Variants of a minibinder against bacterial RecX

The starting design was an 82-residue minibinder with four strands and a helix, set against the bacterial regulatory protein RecX.

Starting design: MKFSLVVFVRDENHYNILVEDLKTGKSWVHKKSSKEKFKSDKMDRFSKIIEVPDSLSDKEVLKLFKKLAEKKVKEIVKEQNK

Target: MEIDGFVPLDEAIPEGLDPDAIARAKASALRMLRARDRTPAGLADRLRKKGIDEPVIAHVIARLEAVGLLDERATAGRIVRTELRKAPASERLLKMKLRREGVTDAVASEVVAEELAAVDLTEAVEEEARRWLQRRPGLDAETAKRRLAGRLARRGFGGDVVWGVVNRVVGERG

Predicted complex (target, then binder):
Amino acid sequence: MEIDGFVPLDEAIPEGLDPDAIARAKASALRMLRARDRTPAGLADRLRKKGIDEPVIAHVIARLEAVGLLDERATAGRIVRTELRKAPASERLLKMKLRREGVTDAVASEVVAEELAAVDLTEAVEEEARRWLQRRPGLDAETAKRRLAGRLARRGFGGDVVWGVVNRVVGERG
Amino acid sequence: MKFSLVVFVRDENHYNILVEDLKTGKSWVHKKSSKEKFKSDKMDRFSKIIEVPDSLSDKEVLKLFKKLAEKKVKEIVKEQNK
Repeated sequence: MEIDGFVPLDEAIPEGLDPDAIARAKASALRMLRARDRTPAGLADRLRKKGIDEPVIAHVIARLEAVGLLDERATAGRIVRTELRKAPASERLLKMKLRREGVTDAVASEVVAEELAAVDLTEAVEEEARRWLQRRPGLDAETAKRRLAGRLARRGFGGDVVWGVVNRVVGERG
Repeated sequence: MKFSLVVFVRDENHYNILVEDLKTGKSWVHKKSSKEKFKSDKMDRFSKIIEVPDSLSDKEVLKLFKKLAEKKVKEIVKEQNK
């Protein structure tokens, strides 16, 4: 029963499932959520590694989704936005990070497209490169190009984008 | 009795309150949500273990913890906006 807007997480257990196994799995899942934000698939994977049976995992994950403690799309969005706050990132890097967190390919593609739609990524990359270079006024052009290219490659940008930005930004200094 | 209070906060209109009785394992979730867009990209967490008098019913504990959680949400949102 609902109490002051609280819904019990402990619902009637499906026939055939061990109540003690459900309770232990729930306790583990809640401890993991206290530690960090997790996708449904990511949390399920960690429960599986603890040896918890799939039907028990499925029930616990479904309950956590029902009460709003797990939300794949919301978590994926937060991961992408957090990454973009650090520095510009390619679509490839963002999808890779979401896959590591257990986000399905369909949701990952939708979320990345949605988050990148409001961003001029080329301009953001150039602006970041300019700021980096401004902090290094004595760095020679060839070293600056190599270091910037390396930085952009680590953010998953392809070679023609990388060298286009690098040559433009370093050329502007002169 | 010892209870766990966990609050997962996006903004003042989007948060979850998780209350768990650490002796029995019973737990409850209160979800506040809204159709308004999220004001923050972050999801902050607050967690505390609180000892309450054994005389309190689950209903009384939940009412108390809701008040504590809502106060904490306001504090967290204020920090997000600095």

The binder's third strand lay alongside the target's N-terminal loop, with binder Ser27 and Val29 making main-chain hydrogen bonds to target Leu9 and Val7. Target Phe6 sat among binder Ile17, Val19, Trp28, His30, Leu62 and Lys66. Binder Phe8, Leu18 and Val29 covered a nonpolar patch formed by target Leu30, Leu33, Val67 and Leu69, while a binder loop carrying Asp41 and Met43 reached target Arg78, Arg81 and Arg85. All structures and binding effects here were computed, not measured, and may be mistaken.

1. Ser27Gln, in the binder's third strand, was expected to hurt binding. Glutamine kept serine's main-chain pairing with target Leu9 and its hydrogen bond to target Lys26. However, the backbone hydrogen bond to target Asp10 disappeared, as did one between binder Gly25 and target Lys26. The longer side chain lay against that lysine and may have displaced it. The starting design was retained.

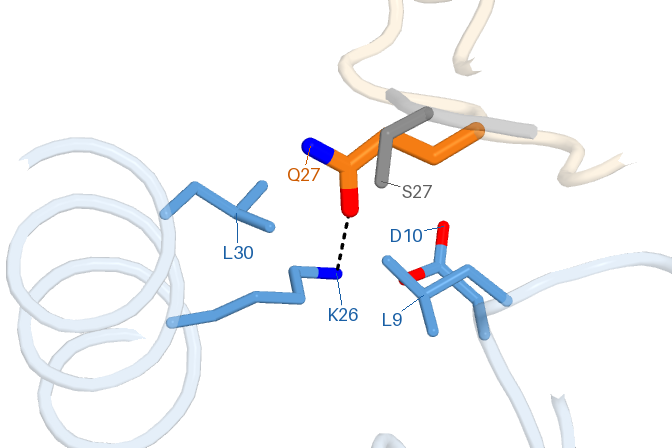
Ser27Gln, with the old side chain in gray, the new one in orange, and target Leu9, Asp10, Lys26 and Leu30 in blue. In every panel, a dashed line is a polar contact in that particular model; the text goes by what most predictions agree on, which may be fewer bonds.

2. Val6Thr, in the first strand, had a positive predicted effect. Both side chains rested against target Arg34, so the contacts offered no direct explanation. Threonine keeps valine's compact, branched shape but replaces a methyl with a hydroxyl, which may suit a charged neighbor better. This variant became the best design so far.

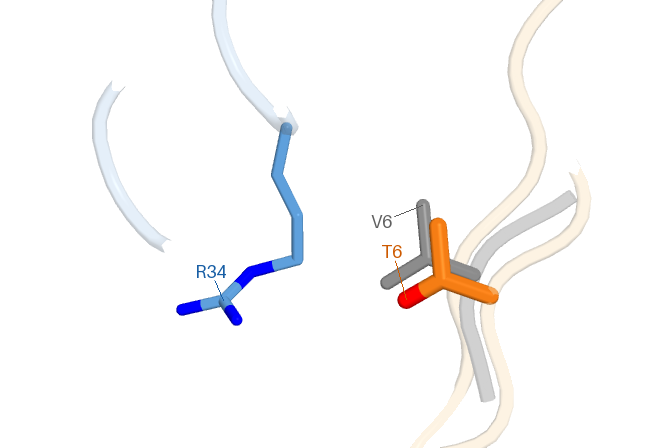
Val6Thr beside target Arg34.

3. For Arg10Pro, in the loop after the first strand, the predicted effect was neutral. The binder's arginine had placed a positive charge near target Arg78, and with proline a backbone hydrogen bond to that residue formed instead. Elsewhere, binder Asp44 came close to target Asp37, so one repulsion may have been traded for another. The variant was set aside.

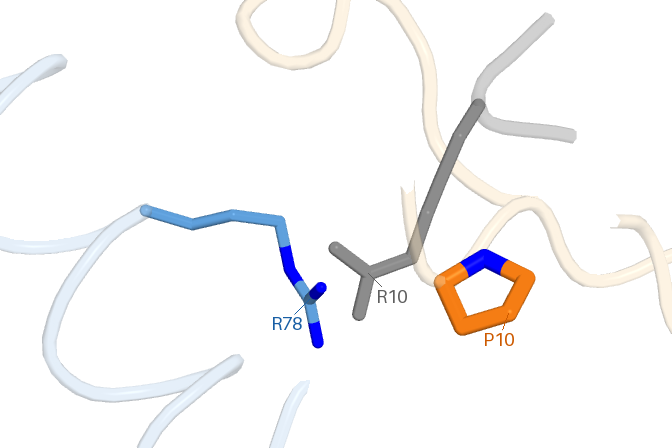
Arg10Pro near target Arg78, with the old binder laid onto the new pose.

4. Thr6Gln was expected to hurt. Glutamine still touched target Arg34, but binder Phe8 lost its contact with target Leu33, and binder Asn16 parted from target Leu69. New contacts, from binder Leu18 to target Leu69 and from binder Arg45 to the backbone of target Arg34, apparently did not compensate. The longer side chain probably changed how the sheet sat on the target. Thr6 stayed.

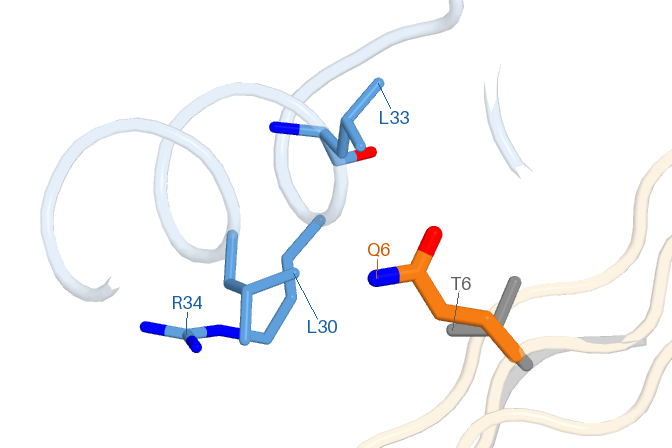
Thr6Gln with target Leu30, Leu33 and Arg34, the old binder superimposed on the new pose.

5. Arg10Pro and Gln80Arg together were expected to help. Proline removed the like charge beside target Arg78 and only grazed that residue, while position 80, in the binder's helix, made no lasting target contact before or after. Binder Asn16 gained a hydrogen bond to the backbone of target Gly68, and binder Asp41 settled against target Thr82 with a backbone hydrogen bond. Binder Arg45 lost its bonds to the backbone of target Leu33 and Arg36. Arg10Pro alone had been neutral, suggesting that Arg80 contributed on its own or in combination, but the contacts did not show how. Both mutations were carried forward.

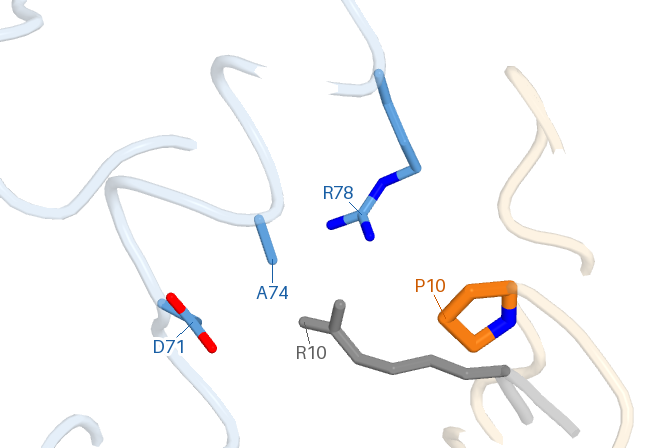
Arg10Pro with target Asp71, Ala74 and Arg78.

6. The predicted effect of Val29Phe with Asp41Gln was negative. In the third strand, phenylalanine kept valine's contacts and also reached target Leu9 and Gly68, but binder Asn16 lost its hold on target Gly68 and Leu69, and binder Phe8 left target Arg34. In the loop, aspartate had lain against target Arg81, Thr82 and Arg85, forming a salt bridge with the last, whereas glutamine merely brushed Arg85. Crowding by the ring, loss of the loop contacts, or both could have been responsible. Neither mutation was kept.

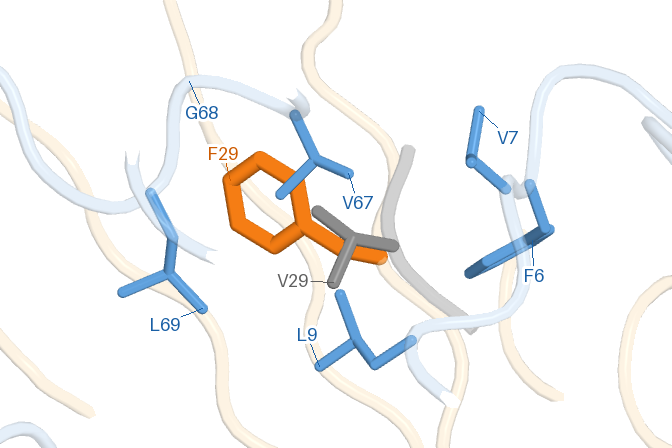
Val29Phe among target Phe6, Val7, Leu9, Val67, Gly68 and Leu69.

7. On its own, Val29Arg was expected to hurt. Arginine preserved the pairing with target Val7 and the contacts with target Val67 and Leu69, and added a hydrogen bond to the Val67 backbone. However, binder Asn16 lost its bond to target Gly68, binder Ser40 and Asp41 lost contacts with target Arg81 and Thr82, and binder Glu12 approached the like-charged target Asp71. A long, charged side chain seemed a poor fit for this nonpolar patch, and Val29 remained.

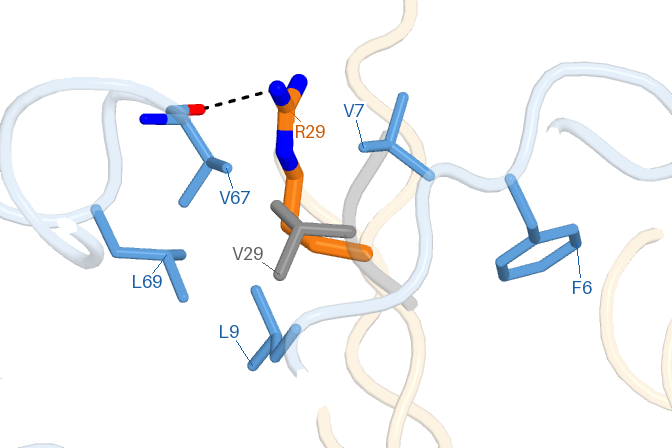
Val29Arg among target Phe6, Val7, Leu9, Val67 and Leu69.

8. Combining Ile17Leu and Phe38Met was expected to make little difference. Leucine, in the second strand, met target Phe6 as isoleucine had, and methionine, in the loop after the third strand, took over phenylalanine's contact with target Ala74. Binder Lys37 gained a salt bridge to target Glu114, and binder Lys39 a backbone hydrogen bond to target Arg81, without a net predicted benefit. Both swaps preserved nonpolar character, which may explain the tie. The best design so far was unchanged.

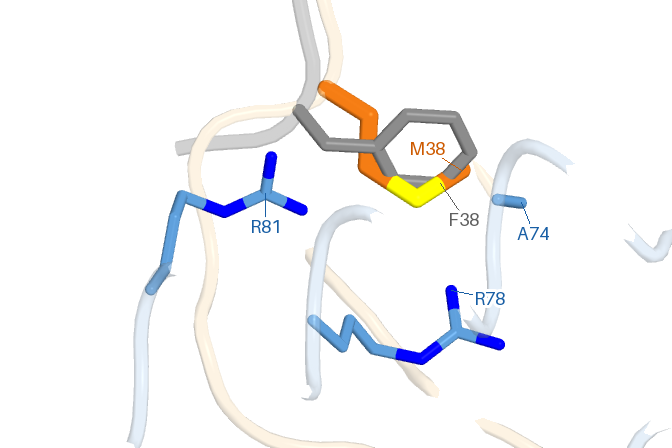
Phe38Met with target Ala74, Arg78 and Arg81.

9. Ser4Leu, in the first strand, had a neutral predicted effect. Serine had made no persistent contact with the target, whereas leucine reached target Arg34. A nonpolar contact with a flexible, charged side chain may be worth little. The mutation was not adopted.

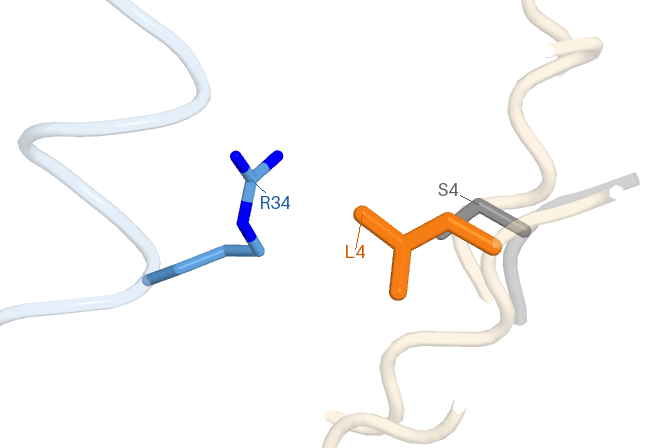
Ser4Leu beside target Arg34.

10. Trp28Lys was expected neither to help nor to hurt. This third-strand tryptophan had covered target Phe6, Val7 and Pro8, and lysine held on to all but Pro8. The hydrocarbon portion of lysine could plausibly replace enough of the ring's surface here. The binder kept Trp28.

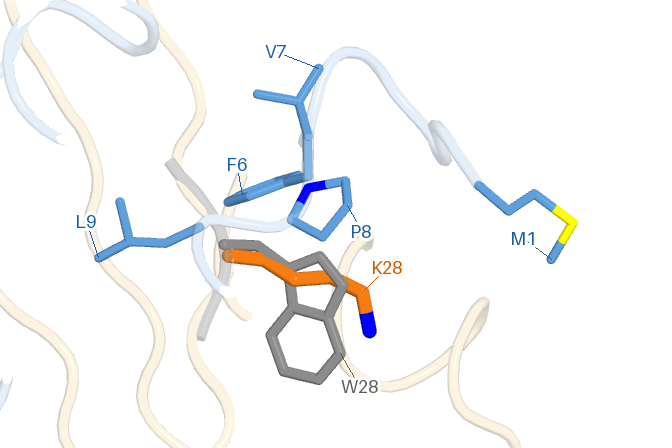
Trp28Lys with target Met1, Phe6, Val7, Pro8 and Leu9.

11. With Lys39Pro, predicted binding stayed about level. Lysine, in the binder's loop, had only skimmed target Arg81. Proline sat more closely against it, but binder Asp41 lost its close fit to target Thr82. The gain and loss may have cancelled, and Lys39 was retained.

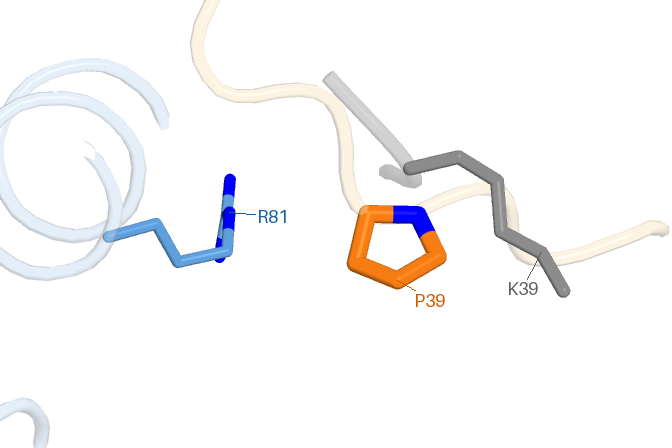
Lys39Pro beside target Arg81.

12. The predicted effect of Phe38Ser was positive. Phenylalanine had leaned on target Ala74. Serine gave up that contact and only lightly touched target Arg81, while neighboring binder Lys39 gained a backbone hydrogen bond to that arginine. The same bond had appeared in the neutral variant containing Phe38Met, so it was unlikely to be the whole explanation. A small polar residue may have let the loop settle more comfortably on this charged surface than a bulky nonpolar one. Ser38 joined the best design so far.

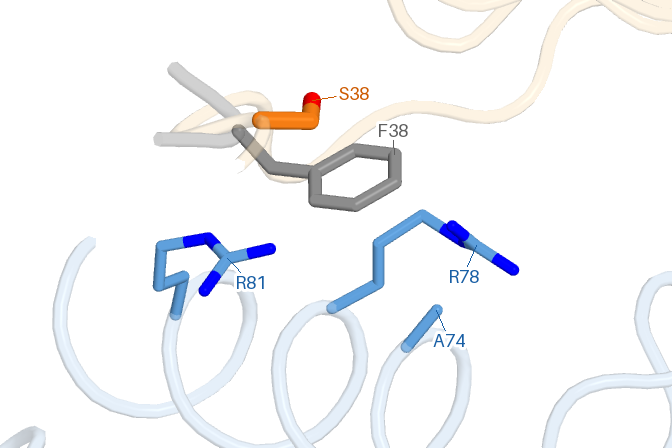
Phe38Ser with target Ala74, Arg78 and Arg81.

13. Arg45Val, in the fourth strand, was expected to leave binding much the same. The binder's arginine had lain against target Arg34 and Arg36 and donated a hydrogen bond to the Arg34 backbone. Valine kept only the packing with Arg34. Either the lost contacts mattered little, or removing a positive charge beside the target's arginines offset them. The variant was not taken forward.

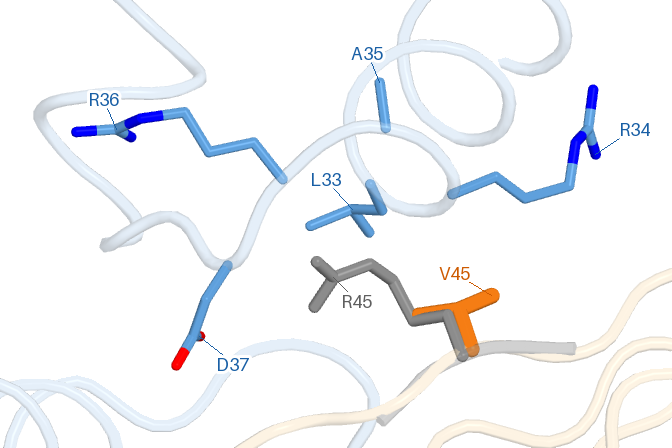
Arg45Val alongside the target segment from Leu33 to Asp37.

14. Arg45Lys had no appreciable predicted effect. Lysine preserved the charge but, like valine, touched only target Arg34 and made no hydrogen bond to its backbone. Together, the two variants suggested that neither this bond nor the contact with target Arg36 was essential. Binder Arg45 stayed.

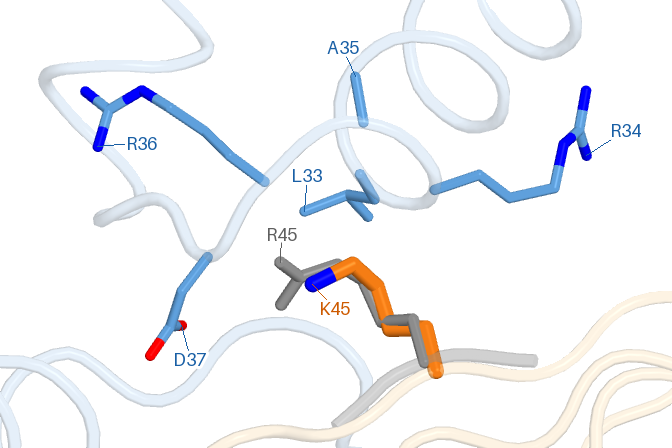
Arg45Lys with target Leu33, Arg34, Ala35, Arg36 and Asp37.

15. For Asn16His with Asp41Val, the predicted effect was neutral. In the second strand, histidine kept asparagine's contacts with target Gly68 and Leu69, lay more closely on Gly68 and added a hydrogen bond to the backbone of target Val67. Valine lost the salt bridge to target Arg85 but still touched target Arg81 and Arg85 and kept the backbone hydrogen bond to target Thr82. A gain at one site may have balanced a loss at the other, but neither mutation was tried alone. Neither was kept.

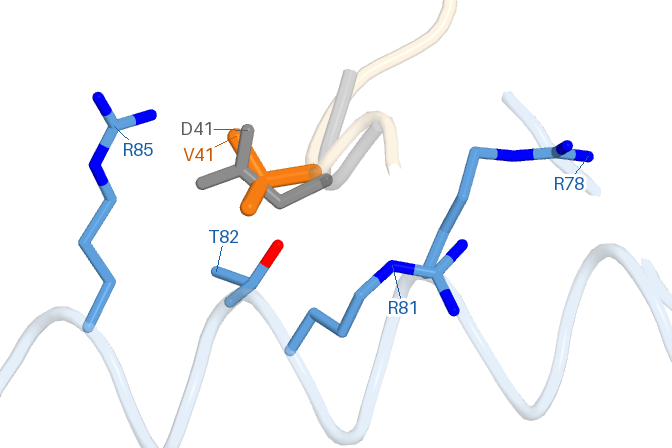
Asp41Val with target Arg78, Arg81, Thr82 and Arg85.

The best design overall was variant 12, which carried Val6Thr, Arg10Pro, Phe38Ser and Gln80Arg. It was predicted to bind far better than the starting design, and its interface was modelled with confidence.

Final design: MKFSLTVFVPDENHYNILVEDLKTGKSWVHKKSSKEKSKSDKMDRFSKIIEVPDSLSDKEVLKLFKKLAEKKVKEIVKERNK

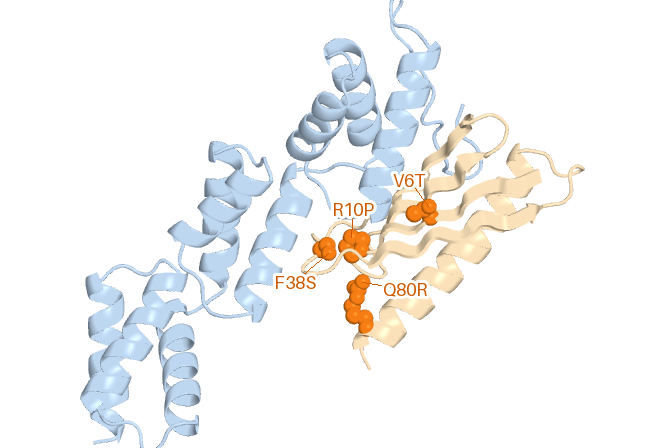
The whole final complex, with the target in pale blue, the binder in pale orange and the side chains that differ from the start as orange spheres.

Against RecX, the predictions favored a binder that paired its third strand with the target's N-terminal loop through positions 27 and 29. The best design surrounded target Phe6 with side chains including Ile17, Val19, Trp28 and Leu62, and covered the target's leucine-rich patch with Phe8, Leu18 and Val29. Compact side chains were preferred at several sheet positions: threonine at binder position 6, serine at 27 and valine at 29. The substitutions to avoid were glutamine at 6 or 27 and arginine at 29, each of which disturbed neighboring contacts, along with the pairing of Phe29 and Gln41.

Facing target Arg78, Arg81 and Arg85, the predictions favored a small polar residue at binder position 38 and a loop held by backbone hydrogen bonds from positions 39 to 41. Binder Asp41 added a salt bridge, although valine was tolerated there alongside His16. Proline at binder position 10 was favored only together with Arg80. Binder positions 4, 28 and 45 accepted quite different side chains, and an extra contact did not by itself mean better predicted binding.